# Designing a minibinder for a Gp49 family protein

The surface this binder covers is mostly β-strands rich in aromatic side chains, bordered by loops and part of a helix. It belongs to a Gp49 family protein from Roseibium, and the sequence used may be a single domain. The 94-residue binder meets it through its third and fourth helices and the loop between them.

Target sequence: MRANEGEVDQMIEREIFHHYPGSTVVGCVLVTGFGYQAHGFSIAGDPDGFDLERGMEIARRNARCRLNGLEAYCRLKEKVEIR

Starting binder: MSWLERNFQVENVTDEKEFQKEIDKLLKKIKKKYPDIPLELFLSIESVLVAMKDVIFDAKPFMTEKQIKKAKRNLYAYVIEIIQSYIDEWLASQ

Here is the predicted structure of the unmutated complex.
Amino acid sequence: MRANEGEVDQMIEREIFHHYPGSTVVGCVLVTGFGYQAHGFSIAGDPDGFDLERGMEIARRNARCRLNGLEAYCRLKEKVEIR
Amino acid sequence: MSWLERNFQVENVTDEKEFQKEIDKLLKKIKKKYPDIPLELFLSIESVLVAMKDVIFDAKPFMTEKQIKKAKRNLYAYVIEIIQSYIDEWLASQ
């Protein structure tokens, strides 16, 4: 089921990133066209090892995984209803 | 101290299942306080709370107790701000 990645990406209208000042917390919000917003975070334990670009990549991946779970549920429900 | 902070006290919660129970309690309190909250907004609030739990407990094996406590404190502040903004924006739109 690798063809599903394009369908999740079609749900995403906007990506928002936040770095919380004075911390290693990076957040990502994936905004959909139906009002749902999927969240993901990243944190680093050592401020010296903090990399904003890497943090953004992780936060986005985590948010996208949340959105993927929602899409998979909806697809399963549609198959049940069609039968 | 905000209503959200009074109703979501997880500083000393070190078990993931107990953390999830605190999330569930807060979600019930939000629904009781705002019974007309739109479903998509409610699910978005759940998303930020679960995302907080997931990143904390995924990181915990790779951090000292001091590191995770500091990260948790910073993350908590951000999460409270996000949820409050969702609620405020919705109420302003009424």

All structures and outcomes here are computed predictions, and none has been tested experimentally. Every mutation is in the binder, and each variant is built on and compared with the running best.

## Along helices 3 and 4

What happens when V48E and Y78A are made together? Predicted binding is much weaker, and the variant has no reliable pose. In the starting binder, Val48 rests on the target's His39 and Phe41, while Tyr78 covers its His18, Tyr20, Val25 and Phe41. Putting a charge against aromatic rings and removing a broad packing surface could each be costly, but their effects cannot be separated here.

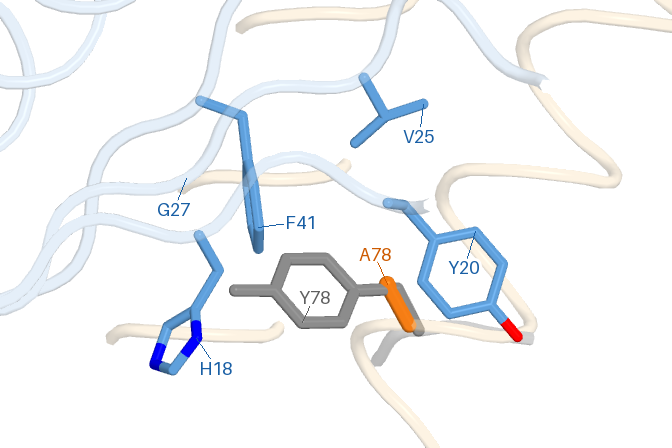
Y78A, with the variant laid onto the earlier design's pose, shows the old side chain in gray, the new in orange, and target His18, Tyr20, Val25 and Phe41 in blue. Only one of the repeated predictions is pictured each time, with dashes for its possible hydrogen bonds; the text counts only contacts that most of the models share.

How do L43A and E46D fare in helix 3? The pair is predicted to be tolerated, leaving the running best unchanged. Alanine still touches the target's Tyr36, as leucine does, and neither acid at position 46 makes a lasting contact. The binder's Ser47 gains a hydrogen bond to that tyrosine, with no net benefit.

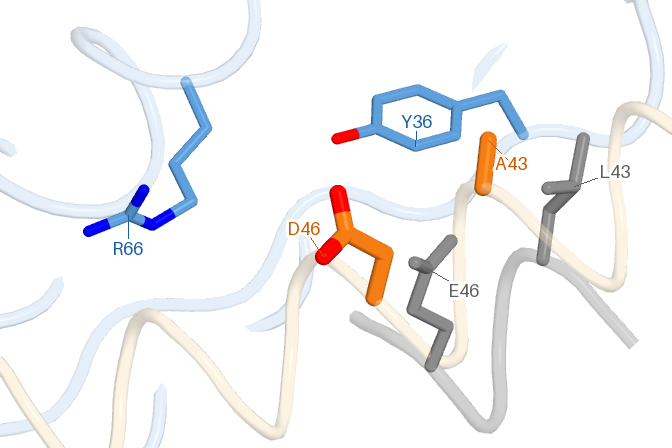
L43A and E46D are shown with target Tyr36 and Arg66.

What does A59N do farther along that helix? Predicted binding is stronger, and this variant becomes the running best. Both alanine and asparagine lie against the target's Ile43. The larger side chain may fit there more closely, but no new contact accounts for the gain.

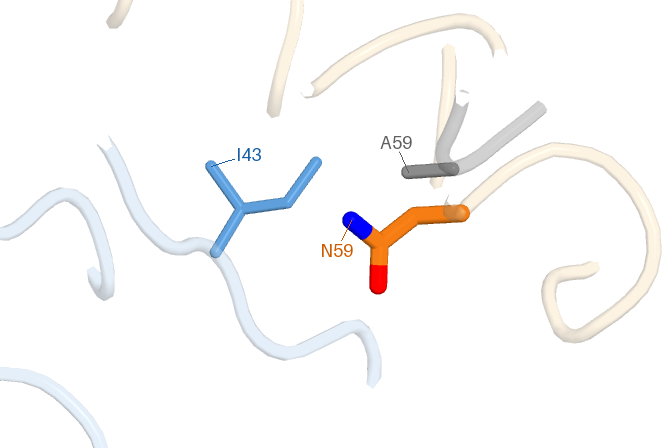
A59N is shown beside target Ile43.

Does E40D, a shorter acid in helix 3, make a difference? Predicted binding is about the same, and the mutation is not kept. Either acid touches the target's Gly35, so the extra length seems unimportant. Elsewhere, the binder's Glu81 picks up a hydrogen bond to the target's Tyr20.

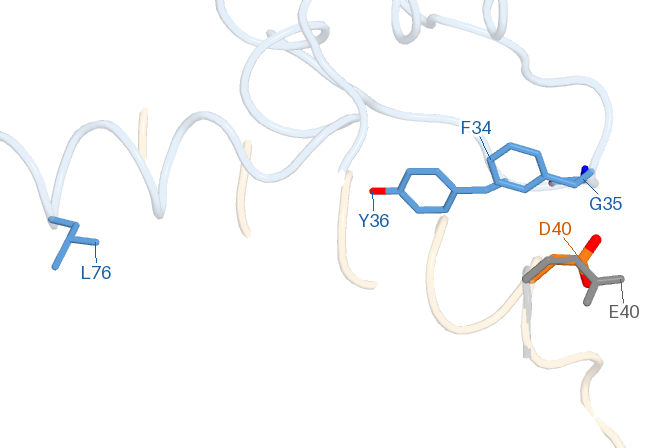
E40D is shown near target Phe34, Gly35 and Tyr36.

## The middle of the interface

What comes of enlarging a valine in each helix, with V48L and V79I? The result is a large predicted loss. Position 48 still meets the target's His39 and Phe41, and position 79 still meets Phe41, but the binder's Ile82 loses touch with that ring. The added bulk may crowd an already snug patch, though either mutation could be responsible.

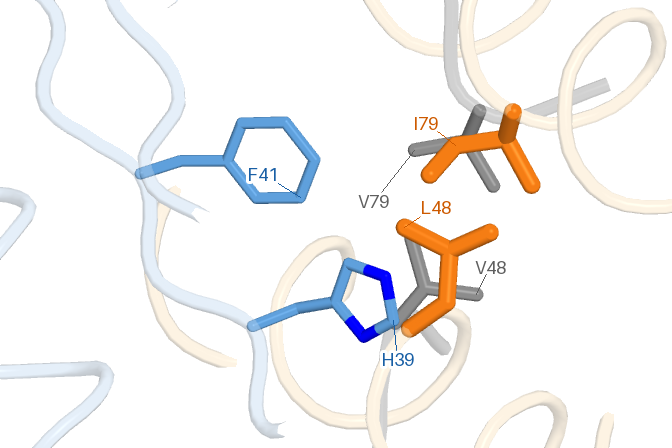
V48L and V79I are shown with target His39 and Phe41.

How does helix 3 take A51L with V55H? This pair is predicted to be severely damaging, and no dependable pose emerges. In the running best, Ala51 sits against the target's His39 and Phe41, and Val55 against its Phe41, Ser42 and Ile43. Both replacements are bigger, so one or both may keep the helix from settling onto the strand.

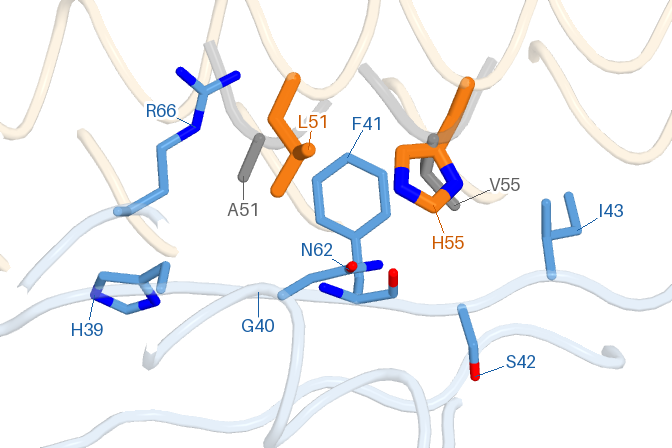
V55H and A51L are shown with target His39, Phe41, Ser42 and Ile43.

What about S47D in helix 3, together with M63F in the loop? They bring a predicted gain and join A59N in the running best. Ser47 touches the target's Tyr36 and hydrogen-bonds to its His39 backbone. Aspartate keeps these contacts, adds hydrogen bonds to Tyr36 and His39, packs against Ala38 and Arg66, and forms a salt bridge with that arginine.

Phenylalanine at 63 covers the same target residues as methionine: Ile43, Ala44 and Gly45. The bond from the binder's Glu81 to the target's Tyr20 also appears. A carboxylate among hydrogen-bond donors and a positive charge is a plausible source of the gain, but neither mutation is tried alone.

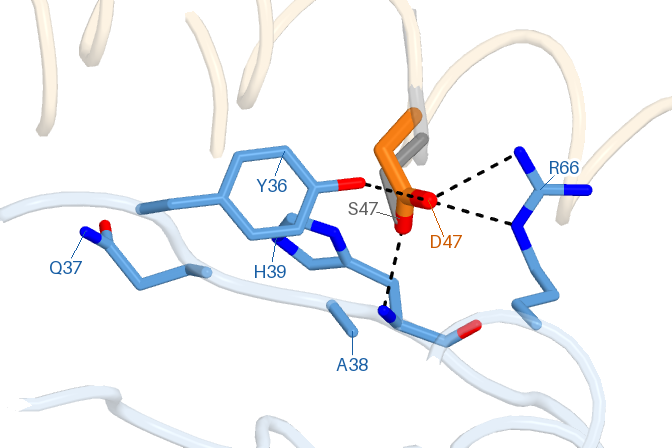
S47D is shown among target Tyr36, Ala38, His39 and Arg66.

Do A51S in helix 3 and N74D in helix 4 change the picture? Predicted binding holds steady, so neither is carried forward. Serine retains alanine's packing on the target's His39 and Phe41 and adds a hydrogen bond to the His39 backbone. Position 74 touches the target's Ser23 as either amide or acid.

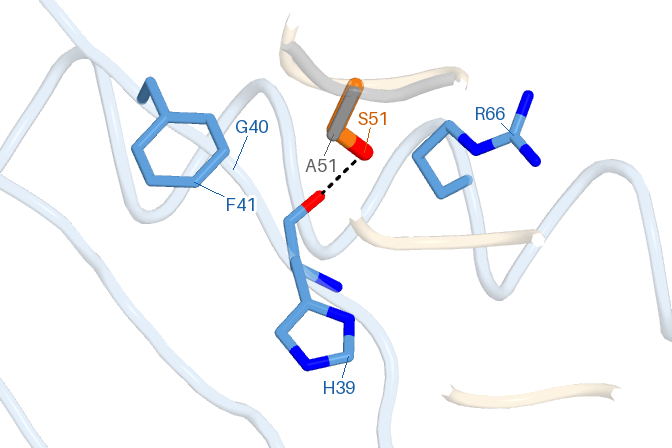
A51S is shown with target His39 and Phe41.

What if the mutation at 51 is A51N? Predicted binding becomes far weaker. Asparagine keeps alanine's packing partners and bonds to the target's His39 backbone just as serine does, so the contacts do not explain the difference. Size is a reasonable inference, and would also fit the earlier variant with leucine here.

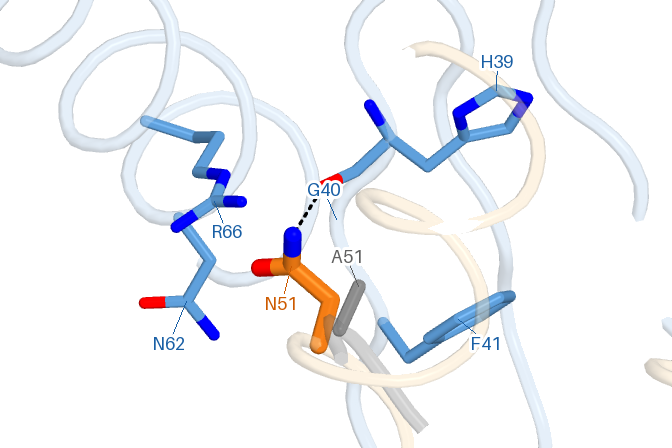
A51N is shown near target His39, Phe41, Asn62 and Arg66.

How does V55T fare, one helical turn away? It is predicted to be neutral and is set aside. Threonine stays on the target's Phe41 and touches Ile43 instead of Ser42. Its branched shape resembles valine's, which probably lets the site accept a hydroxyl.

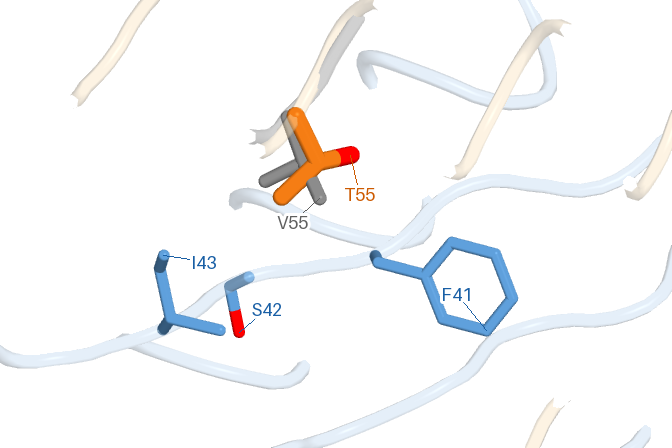
V55T is shown with target Phe41, Ser42 and Ile43.

And A51S by itself? There is no appreciable predicted change, and the running best keeps alanine. Serine again adds a bond to the target's His39 backbone while packing on His39 and Phe41. The bond may only repay the cost of taking a hydroxyl out of water.

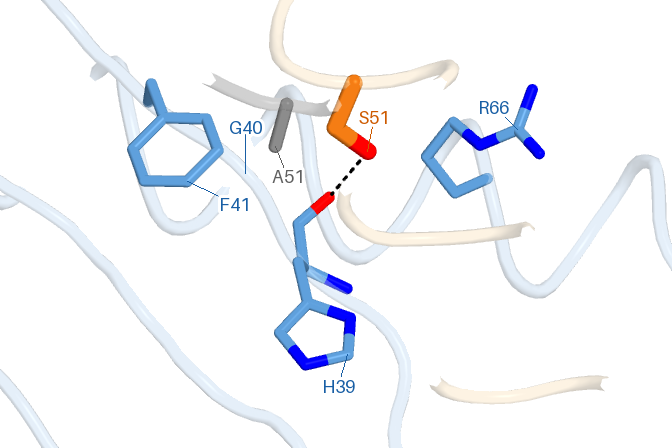
A51S, as a single mutation, is shown beside target His39 and Phe41.

## Around the rim

What does Y86H do, late in helix 4? Predicted binding is weaker. Tyrosine both packs against and hydrogen-bonds to the target's Gln37 and His39, whereas histidine retains only a bond to Gln37. The shorter side chain apparently cannot serve both partners.

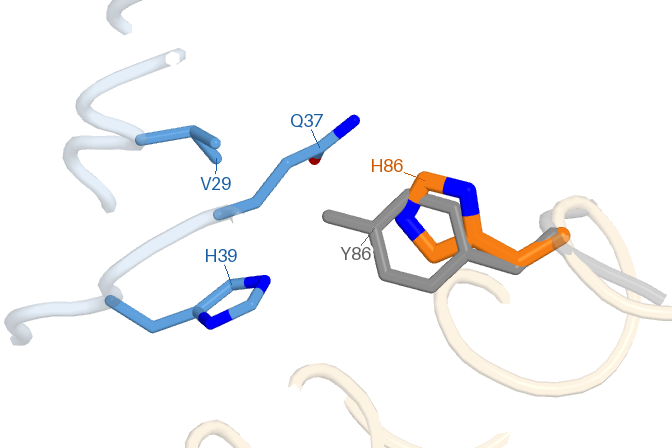
Y86H is shown with target Val29, Gln37 and His39.

How does E40M combine with Y86I? Together they cause a large predicted loss. Methionine extends glutamate's contact with the target's Gly35 to Phe34 and Tyr36. Isoleucine, lacking both ring and hydroxyl, gives up tyrosine's contacts and makes no stable ones of its own. Given the histidine result, position 86 is the likelier cause.

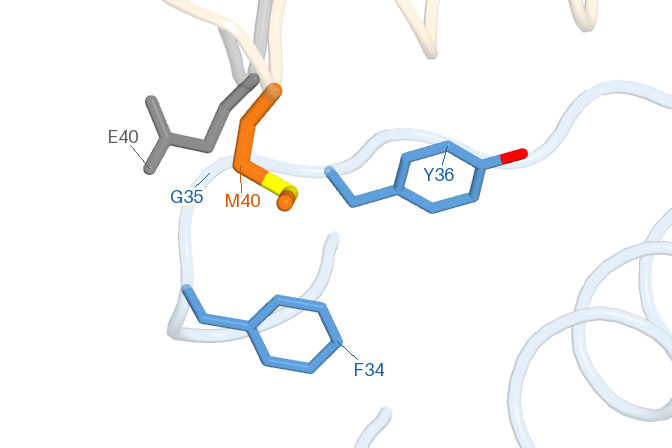
E40M is shown against target Phe34, Gly35 and Tyr36.

What is the effect of A77D in helix 4? The mutation is predicted to be tolerated, but is not adopted. Aspartate touches the target's Tyr20 just as alanine does, suggesting a position exposed enough to carry a charge.

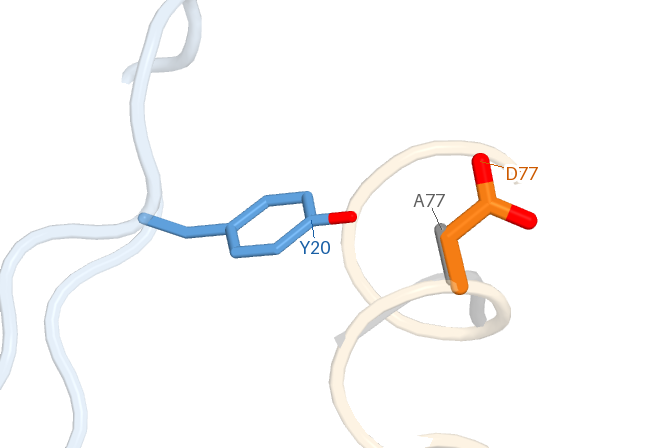
A77D is shown beside target Tyr20.

What happens when E40M is paired with V55T? Predicted binding stays level, and the running best stands. Methionine again spreads across the target's Phe34, Gly35 and Tyr36, while threonine meets its Phe41 and Ile43. Since V55T alone is neutral, the wider methionine contact seems to matter little, which further implicates Y86I in the earlier loss.

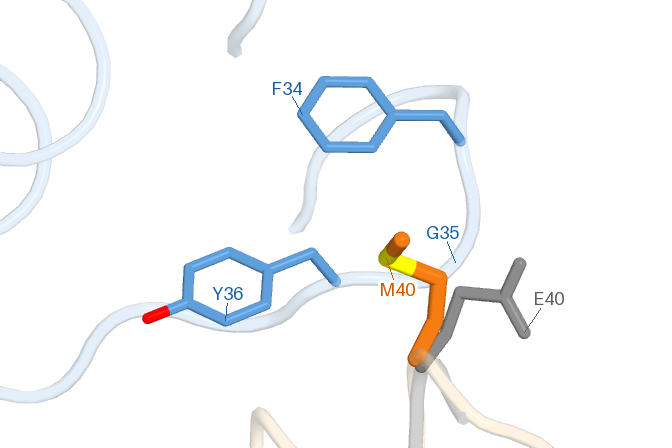
E40M, here from the variant with V55T, is shown with target Phe34, Gly35 and Tyr36.

Does N74D matter on its own? It makes no real predicted difference and is not retained. The similarly shaped asparagine and aspartate both lie against the target's Ser23, and the charge finds no new partner.

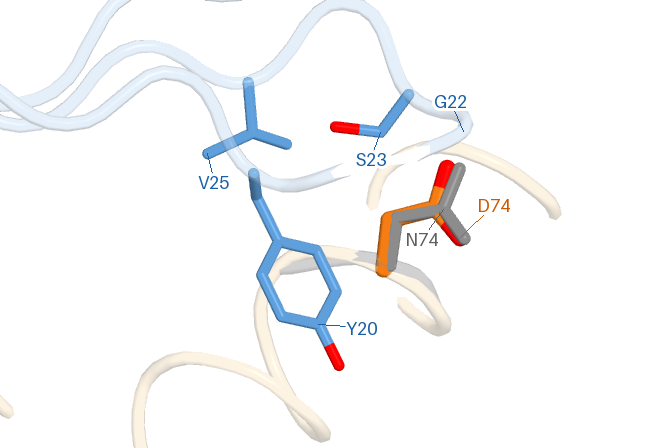
N74D is shown near target Tyr20, Ser23 and Val25.

## The whole interface

The best design overall carries S47D, A59N and M63F. Its interface is modelled with confidence, and its predicted binding is stronger than the starting binder's.

Final binder: MSWLERNFQVENVTDEKEFQKEIDKLLKKIKKKYPDIPLELFLSIEDVLVAMKDVIFDNKPFFTEKQIKKAKRNLYAYVIEIIQSYIDEWLASQ

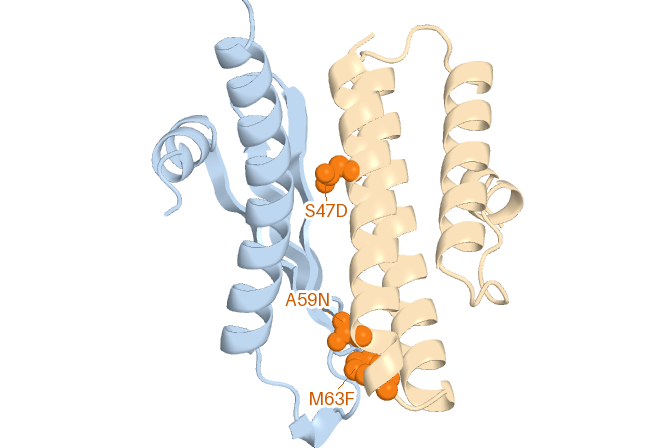
The final complex shows the target in pale blue and the binder in pale orange, with the side chains changed from the start as orange spheres.

The predictions favor a close, largely nonpolar fit around the target's Phe41, supplied by the binder's Val48, Ala51, Val55, Leu75, Tyr78, Val79 and Ile82. Position 51 needs to stay as small as alanine or serine, and 55 accepts valine or threonine. Enlarging 48 and 79 together is disfavored, as is combining a charge at 48 with removal of the ring at 78.

Around that core, the predictions favor tyrosine at 86 to reach the target's Gln37 and His39, and asparagine over alanine at 59, beside its Ile43. They also favor the combination of phenylalanine at 63 and aspartate at 47, which shares the target's Arg66 with the binder's Asp54 in the final model. Binder positions 40, 43, 46, 74 and 77 accept the changes tried without predicted benefit. What to avoid is extra bulk against the target's His39 and Phe41, even when it brings a new hydrogen bond, and a shorter side chain at 86.